Researcher: The target is a DUF1259 domain-containing protein from Thermoactinomycetaceae: MYDWNLESWRQNFYTYYGWPHHYFYRLPQNVVSSPLPAQMRVTSNQQDIKLNANKSLCKIVKEASGLPVKESKGVCQISIHREDLTVLQKGVKLPGEMLSLMLSADIAEINHIAYLTAEFALLQDEVNPVIDRVRQAGLLVSALHNHWIFEKPRILYLHFQGSGNPADLAAGVRQAVNATRFSNR

The starting nanobody, numbered sequentially along its chain, is: QVQLVESGGGLVQAGGSLRLSCAASGFTFSDNNMHWYRQAPGKEREWVAAISADGSTTHYADSVKGRFTISRDNAKNTVYLQMNSLKPEDTAVYYCNVGVRVGVLSYEDYWGQGTQVTVSS

Folding the sequences together gives this model.
């Protein structure tokens, strides 16, 4: 965390782009204004709240998303095959596994904060509705691109990420799934 | 500055009901999802329920689904947990929780001090 010289960082960014650097990357002053806010004020109960990330995390993710979850090496994995899609490459039907036709999300907890990375294989008309749900959930879009050419229908891969409460991240993934045609099944 | 204060805990017989409240201040309550967690002695803390910022969606742990109801009143900056058909296994300290977005890429997690719920058989 390098936010102790915020003014220097803002000046460097301003010089390069002409804008205050603080507006793009700011460390919250409350990230540890004290020894961790209320939970480090140390009632025994606050210290006892620490999540056992690998044992209980995937239960939260499953229950808050309503989606199947597999745990692997401390990562809670949501993997939904887009069986609702048939994709041809120059007239040849390819198996979905070859094309990564998945709605995928991985959640892990590190130091009491959950982190999400996700990749959704989408139809063109699903892209903006899914992005709307991702943004409404407070998640960040990191990439949108195709993987293949000559496929019909066109498949786009949306990547998004976030951090925070694991139930909120999991609910956000569910909302993103609900914006796809898969959810109509 | 963020403050979460739980109340409404107590001793109740199995099959009974309690309603917990969490008064919130120091952040824009209506912009934030709210959560309940609980921790029994000697056990890991577990998530109980979540409610979206506008109250339109709710989510529950399987162990409480159908018995507990999370709700919120954004005019009073308060989130509630109605607990019905209580079981001894529900005995725990119950915590109100919020994760607050404090910048474009920043998140901070806040907890109340908790309220004890004890369910006797």
């Amino acid at each position: 965390m390098y936010d102790w010289n915020l003014e220097s960082w803002r000046q460097n960014f301003y010089t390069y782009y002409g804008w205050p650097h603080h507006y793009f990357y700011r460390l919250p002053q409350n990230v540890v204004s004290s020894p961790l806010p209320a939970q480090m004020r140390v009632t025994s109960n606050q210290q006892d709240i620490k999540l056992n990330a690998n044992k209980s995390l995937c239960k939260i993710v499953k229950e808050a998303s309503g989606l199947p979850v597999k745990e692997s090496k401390g990562v809670c994995q949501i993997s939904i095959h887009r069986e609702d899609l048939t994709v041809l490459q120059k007239g040849v039907k390819l198996p979905g596994e070859m094309l990564s036709l998945m709605l995928s999300a991985d959640i892990a907890e590190i130091n009491h904060i959950a982190y999400l990375t996700a990749e959704f294989a989408l139809l063109q008309d699903e892209v903006n509705p899914v992005i709307d749900r991702v943004r409404q959930a407070g998640l960040l879009v990191s990439a949108l691109h195709n993987h293949w050419i000559f496929e019909k229908p066109r498949i786009l891969y949306l990547h998004f990420q976030g951090s925070g409460n694991p139930a909120d991240l999991a609910a956000g993934v569910r909302q993103a799934v609900n914006a796809t045609r898969f959810s109509n099944r | 500055q963020v403050q979460l204060v739980e109340s409404g805990g107590g001793l109740v017989q199995a099959g009974g009901s309690l309603r917990l409240s969490c008064a919130a201040s120091g952040f824009t309550f209506s912009d934030n999802n709210m959560h309940w967690y609980r921790q029994a002695p000697g056990k890991e803390r577990e998530w109980v329920a979540a409610i979206s910022a506008d109250g339109s969606t709710t989510h529950y742990a399987d162990s409480v689904k159908g018995r507990f109801t999370i709700s919120r009143d954004n005019a009073k900056n308060t989130v509630y947990l109605q607990m019905n058909s209580l079981k001894p296994e529900d005995t725990a300290v119950y915590y109100c929780n919020v994760g607050v977005r404090v910048g474009v890429l920043s998140y901070e997690d806040y907890w109340g001090q908790g309220t004890q719920v004890t369910v006797s058989s």

Modeller: All structures and binding changes here come from a model's prediction of each variant's interface, not from measurement.

Researcher: What happens with N97S and V104F, both in the binder's CDR3?

Modeller: The pair is predicted to diminish binding sharply. In the parent sequence, Asn97 hydrogen-bonds to target Asn165, while Val104 has no stable contact. The mutant cannot be placed reliably on the target. Serine may be too short to keep that bond, but the added bulk of phenylalanine could also be responsible.

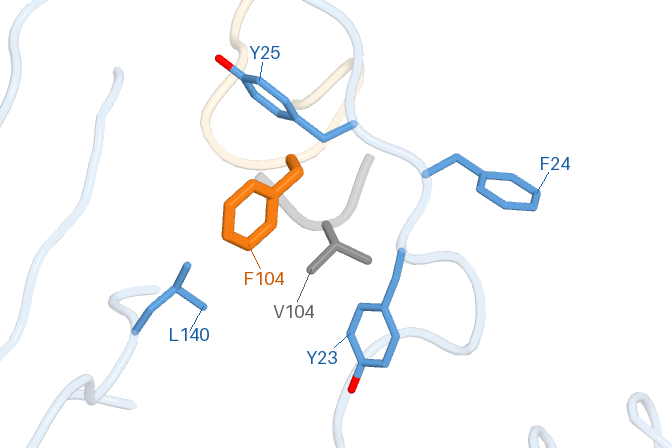
V104F is shown with the old side chain in gray, the new one in orange, and target Tyr23, Phe24, Tyr25 and Leu140 in blue. These views use one predicted model apiece and draw its polar contacts as dashes; the description keeps to bonds found in a majority of the models.

Researcher: How about L105I with E108A, in the same loop?

Modeller: The modelled interface deteriorates. Leu105 rests against target Tyr25 and Leu140, whereas Ile105 instead makes a backbone hydrogen bond to target Ser163. Ala108 loses glutamate's faint contact with target Asn30, Val31 and Val32. The binder also shifts: its Glu46 gains a salt bridge to target Lys59, but its His35 stops packing against target Asp168. The lost packing may outweigh the gains, though neither edit can be singled out.

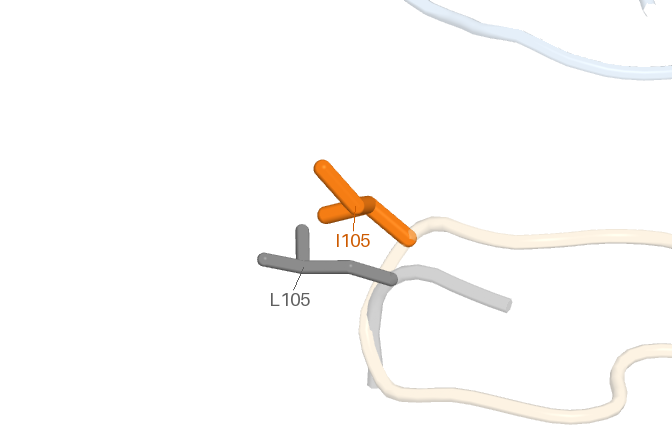
L105I is shown with the old binder laid onto the new pose and no target residue near enough to draw.

Researcher: And Y107H alone?

Modeller: It is computed to be highly unfavorable. Tyr107 in CDR3 lies against target Gly164, and with histidine no convincing binding mode emerges. Glycine leaves the backbone accessible to a flat ring, which suggests that the smaller, more polar histidine covers this surface less well.

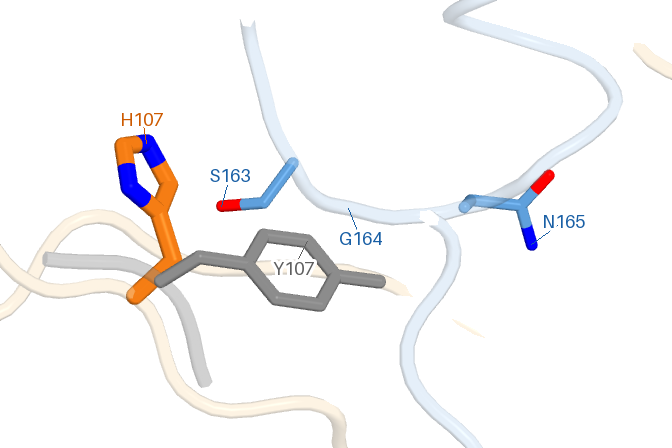
Y107H is overlaid on the parent's pose beside target Ser163, Gly164 and Asn165.

Researcher: What does pairing N33S in CDR1 with E108V in CDR3 do?

Modeller: The modelled interface deteriorates severely. Asn33 packs against and hydrogen-bonds to target Asp168, while Glu108 only grazes the target. The mutant's position is uncertain. Shortening Asn33 is a plausible cause, but the two edits are not separated.

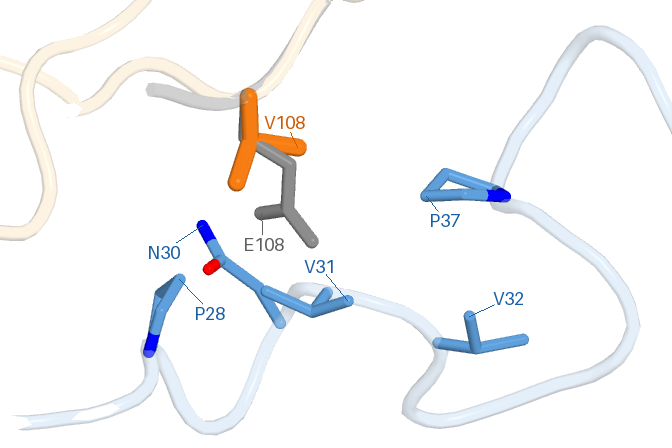
E108V is overlaid on the parent's pose near target Pro28, Asn30, Val31, Val32 and Pro37.

Researcher: What about R101V in CDR3?

Modeller: This edit is predicted to diminish binding greatly. Arg101 only brushes target Gly138 and Ser163, yet the valine mutant has no dependable placement. Such light contacts do not explain so large a loss.

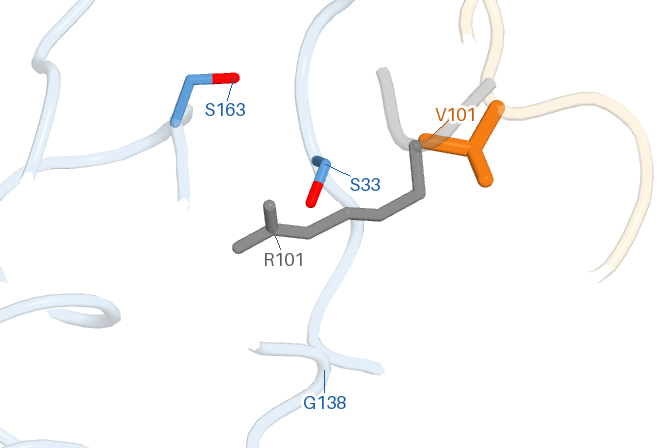
R101V is shown with target Ser33, Gly138 and Ser163.

Researcher: Back at binder position 97, how does N97E fare?

Modeller: It is computed to be strongly unfavorable. The parent's hydrogen bond to target Asn165 comes from a short, neutral amide. Glutamate is longer and charged, and its side chain cannot donate a hydrogen bond, which may be why no clear complex emerges. Both this mutant and the one containing N97S fit a need for asparagine's particular geometry.

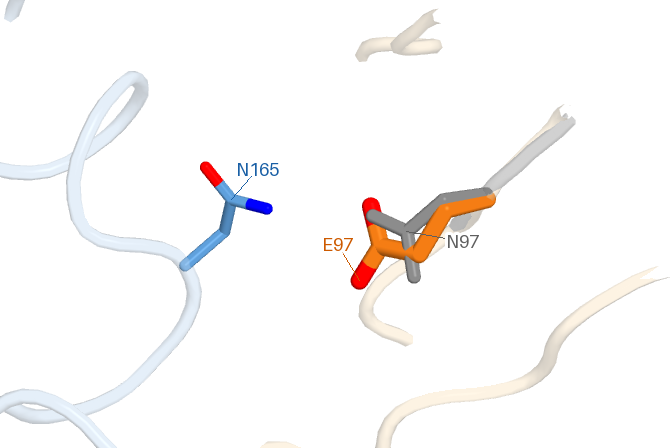
N97E is overlaid on the parent's pose next to target Asn165.

Researcher: And V102D, further along CDR3?

Modeller: The modelled interface deteriorates drastically. Val102 sits against target Pro28, and with aspartate the binder finds no well-defined position. A carboxylate is costly to remove from water, so it probably suits the nonpolar proline ring poorly.

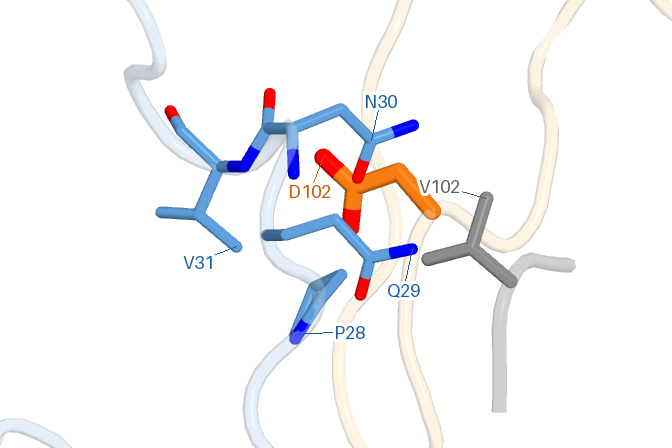
V102D is overlaid on the parent's pose beside target Pro28, Gln29, Asn30 and Val31.

Researcher: In CDR2, what is the effect of H59R?

Modeller: Arginine is predicted to diminish binding steeply. His59 fits against target Ala64 and Ala171 and hydrogen-bonds to the Ala64 backbone. The mutant gives no trustworthy pose. A long, charged side chain seems a poor match for these small, nonpolar helix residues.

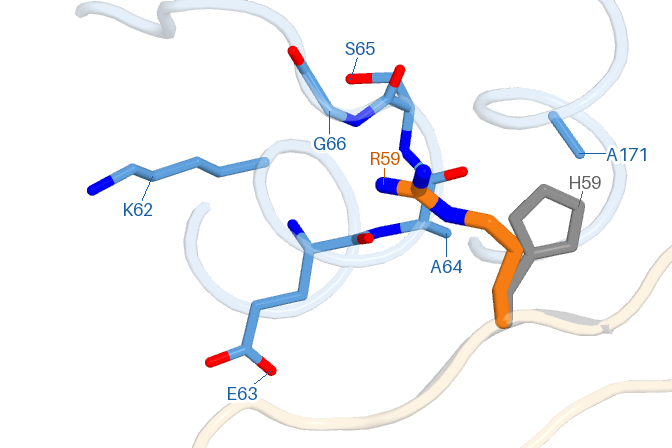
H59R is overlaid on the parent's pose near target Lys62, Glu63, Ala64, Ser65 and Ala171.

Researcher: What about H35L in CDR1?

Modeller: That is computed to be very unfavorable. His35 contacts target Asn165 and Asp168 and hydrogen-bonds to the latter. Leucine's side chain cannot make that bond and might leave the aspartate short of a partner, although the mutant's contacts are unresolved. The starting design remains the parent sequence.

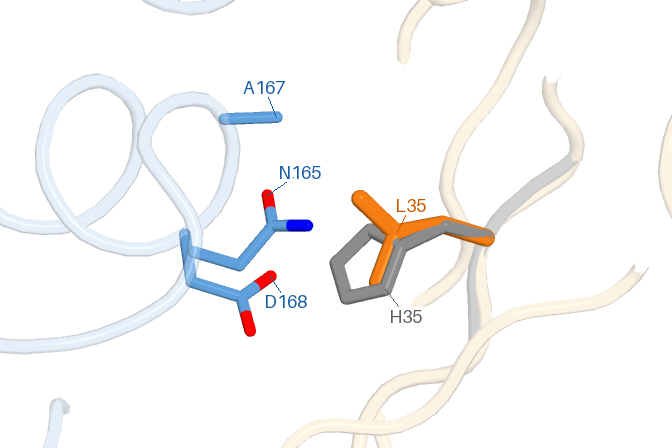
H35L is overlaid on the parent's pose with target Asn165, Ala167 and Asp168.

Researcher: What about A50L in CDR2?

Modeller: It is predicted to boost binding. Ala50 makes no lasting contact, but Leu50 reaches target Ala167, Asp168 and Ala171, apparently filling unused space along that helix with a nonpolar side chain. The pose shifts too, and binder Asp62 gains a salt bridge to target Lys62. A50L is carried into the parent sequence.

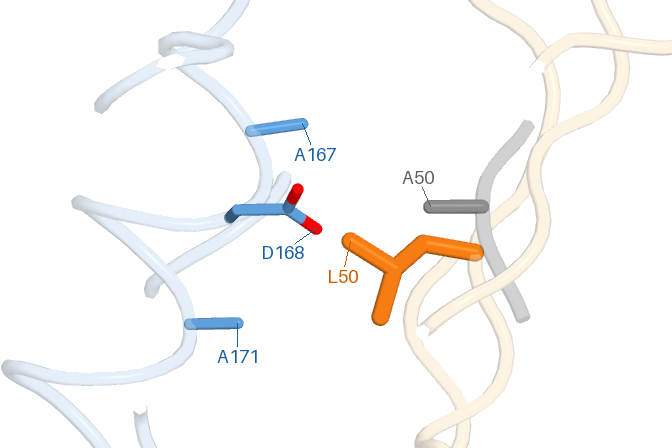
A50L is shown with target Ala167, Asp168 and Ala171.

Researcher: On that background, what does V102I do?

Modeller: The modelled interface is essentially unchanged in quality. In the new parent sequence, Val102 no longer holds a contact with the target, and isoleucine makes none either. Binder Leu50 loses its packing against target Asp168 and Ala171, without an evident overall cost. The edit is not kept.

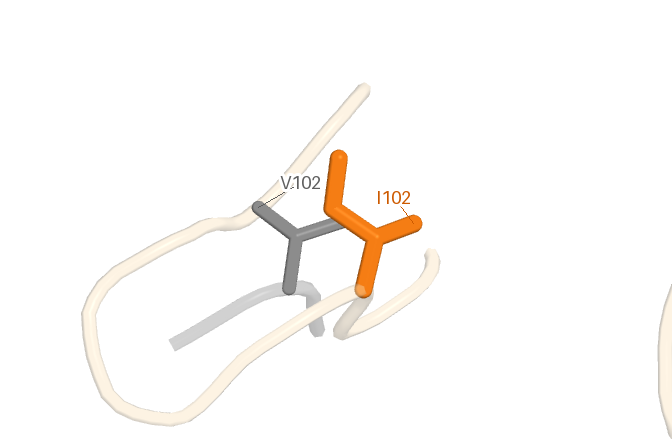
V102I is shown with the old binder laid onto the new pose and no target residue within drawing range.

Researcher: How do N33Y and H59M fare together?

Modeller: They are computed to be deeply unfavorable. They replace two hydrogen-bonding binder residues: Asn33, paired with target Asp168, and His59, paired with the backbone of target Ala64. No reliable arrangement results. Tyrosine may crowd the aspartate, or flexible methionine may be a poor substitute for a ring.

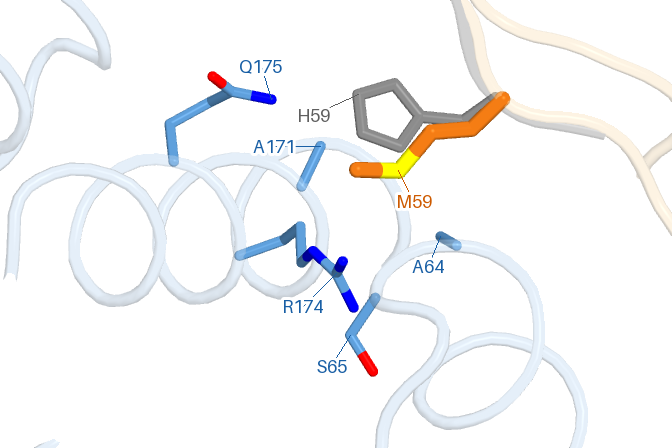
H59M is overlaid on the parent's pose with target Ala64, Ser65, Ala171, Arg174 and Gln175.

Researcher: And H59F with D109S?

Modeller: The modelled interface improves. Phe59 gives up histidine's hydrogen bond but keeps the packing against target Ala64 and Ala171 and extends it to Ser65 and Arg174. A larger nonpolar ring seems to suit this patch between helices. Binder position 109, in CDR3, has no persistent contact before or after. The contacts point toward H59F, but removing a negative charge could also matter. Both edits join the parent sequence.

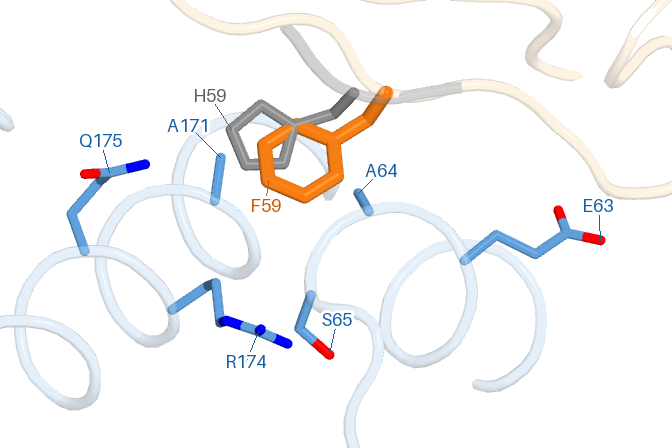
H59F is shown with target Glu63, Ala64, Ser65, Ala171, Arg174 and Gln175.

Researcher: What happens with L50R?

Modeller: This mutant is predicted to diminish binding dramatically. Leu50 lies along target Ala167, Asp168 and Ala171, whereas arginine leaves the binder without a credible placement. Although Asp168 might look like a salt-bridge partner, the space is probably too tight and nonpolar for arginine.

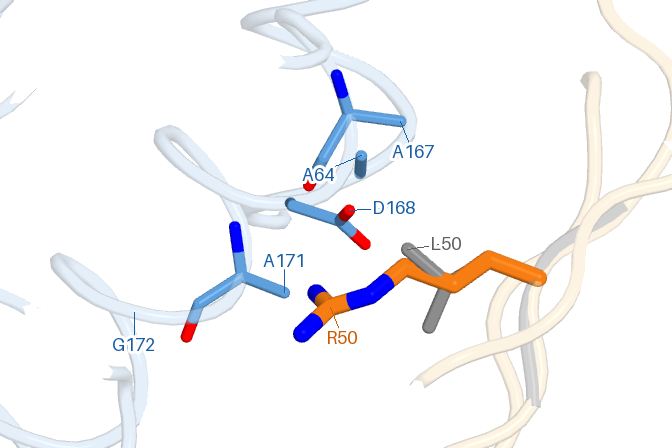
L50R is overlaid on the parent's pose near target Ala64, Ala167, Asp168, Ala171 and Gly172.

Researcher: How about F59Y combined with Y107R?

Modeller: The combination is computed to be strongly unfavorable. Tyr59 keeps target Ala64 and Ala171 and adds a hydrogen bond to Gln175, but loses the packing against Ser65 and Arg174. In this parent sequence, Tyr107 covers target Ile113, Gly164 and Asn165 and hydrogen-bonds to the backbone of the latter two, whereas Arg107 merely skims target Gly138.

Elsewhere, binder His35 and Leu50 lose target Ala167 and Ala171, respectively, and binder Arg101 loses its hydrogen bond to the backbone of target Ser163. Given Y107H, removing Tyr107 is the likelier cause, but F59Y is never assessed alone.

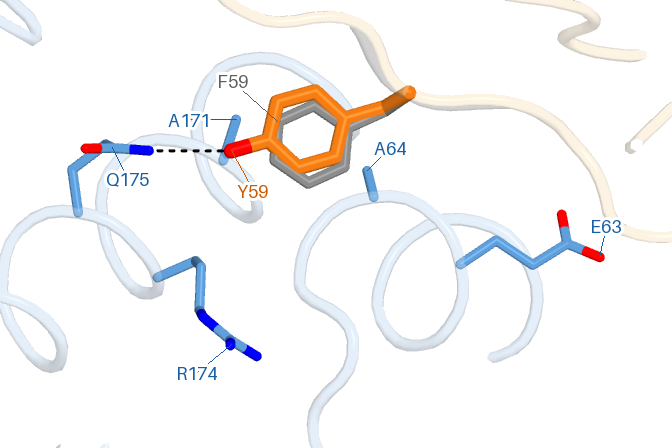
F59Y is shown with the old binder laid onto the new pose, beside target Glu63, Ala64, Ala171, Arg174 and Gln175.

Researcher: What is the effect of N33K in CDR1 together with S106Y in CDR3?

Modeller: The modelled interface deteriorates sharply. In the parent sequence, Asn33 sits against target Asp168 and hydrogen-bonds to it, while Ser106 has only marginal contact with target Ser163. Where the mutant sits on the target is unclear. Lysine complements the aspartate's charge but may be too long for the space, and the bulky tyrosine could also disturb CDR3, so the loss cannot be assigned to either edit.

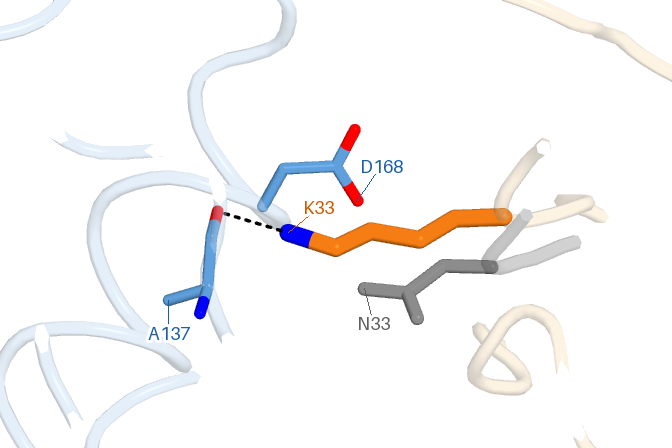
N33K is shown with target Ala137 and Asp168.

Researcher: What does T57S do in CDR2?

Modeller: It is computed to be roughly neutral. Thr57 hardly reaches target Gln175, while Ser57 hydrogen-bonds to it. However, the pose shifts, and binder His35, Leu50 and Phe59 lose packing against target Ala167, Ala171 and Ser65, respectively. The gain and losses may cancel, and the parent sequence keeps threonine.

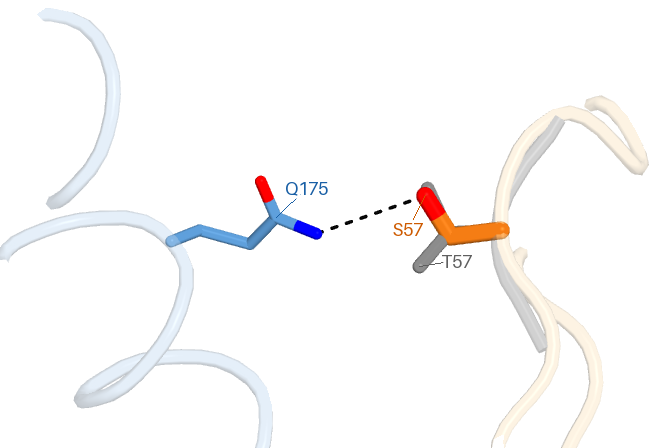
T57S is shown with the old binder laid onto the new pose, next to target Gln175.

Researcher: Which design comes out best overall?

Modeller: The one carrying A50L, H59F and D109S. Together they are predicted to boost binding greatly over the start, though the modelled interface is only moderately confident. Its sequence is: QVQLVESGGGLVQAGGSLRLSCAASGFTFSDNNMHWYRQAPGKEREWVALISADGSTTFYADSVKGRFTISRDNAKNTVYLQMNSLKPEDTAVYYCNVGVRVGVLSYESYWGQGTQVTVSS

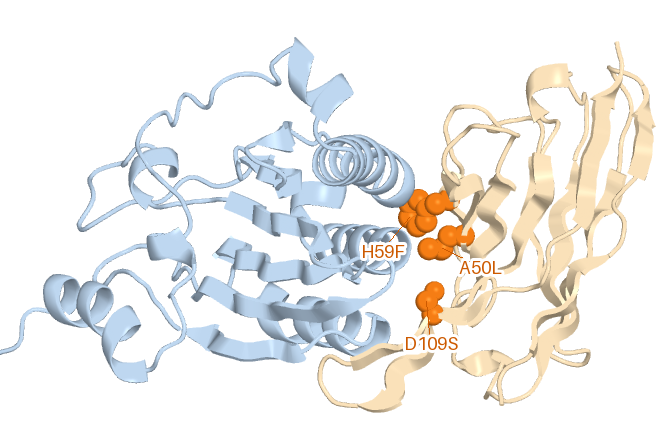
The whole final complex is shown with the target in pale blue, the binder in pale orange, and the A50L, H59F and D109S side chains as orange spheres.

Researcher: So what does this target want from a binder?

Modeller: The predictions favor a polar center with nonpolar packing beside it. Binder Asn33 and His35 hydrogen-bond to target Asp168, while binder Tyr37 and Asn97 do the same for target Asn165. Alongside them, the target's alanine-rich helical surface suits leucine at binder position 50 and an aromatic ring at 59, with phenylalanine in the best design. Framework Trp47 covers target Ile60, Glu63, Ala64 and Ala167.

In CDR3, the predictions favor tyrosine at 107, lying over the target backbone at Gly164 and Asn165. They also favor keeping Arg101 and Leu105, which both hydrogen-bond to target Ser163, the leucine through its backbone while it packs against target Leu140 and Gly162.

They disfavor arginine at binder positions 50 and 59, acidic replacements at 97 and 102, and edits that disturb the central hydrogen bonds. A new polar contact brings no predicted gain in the mutants that also give up existing packing.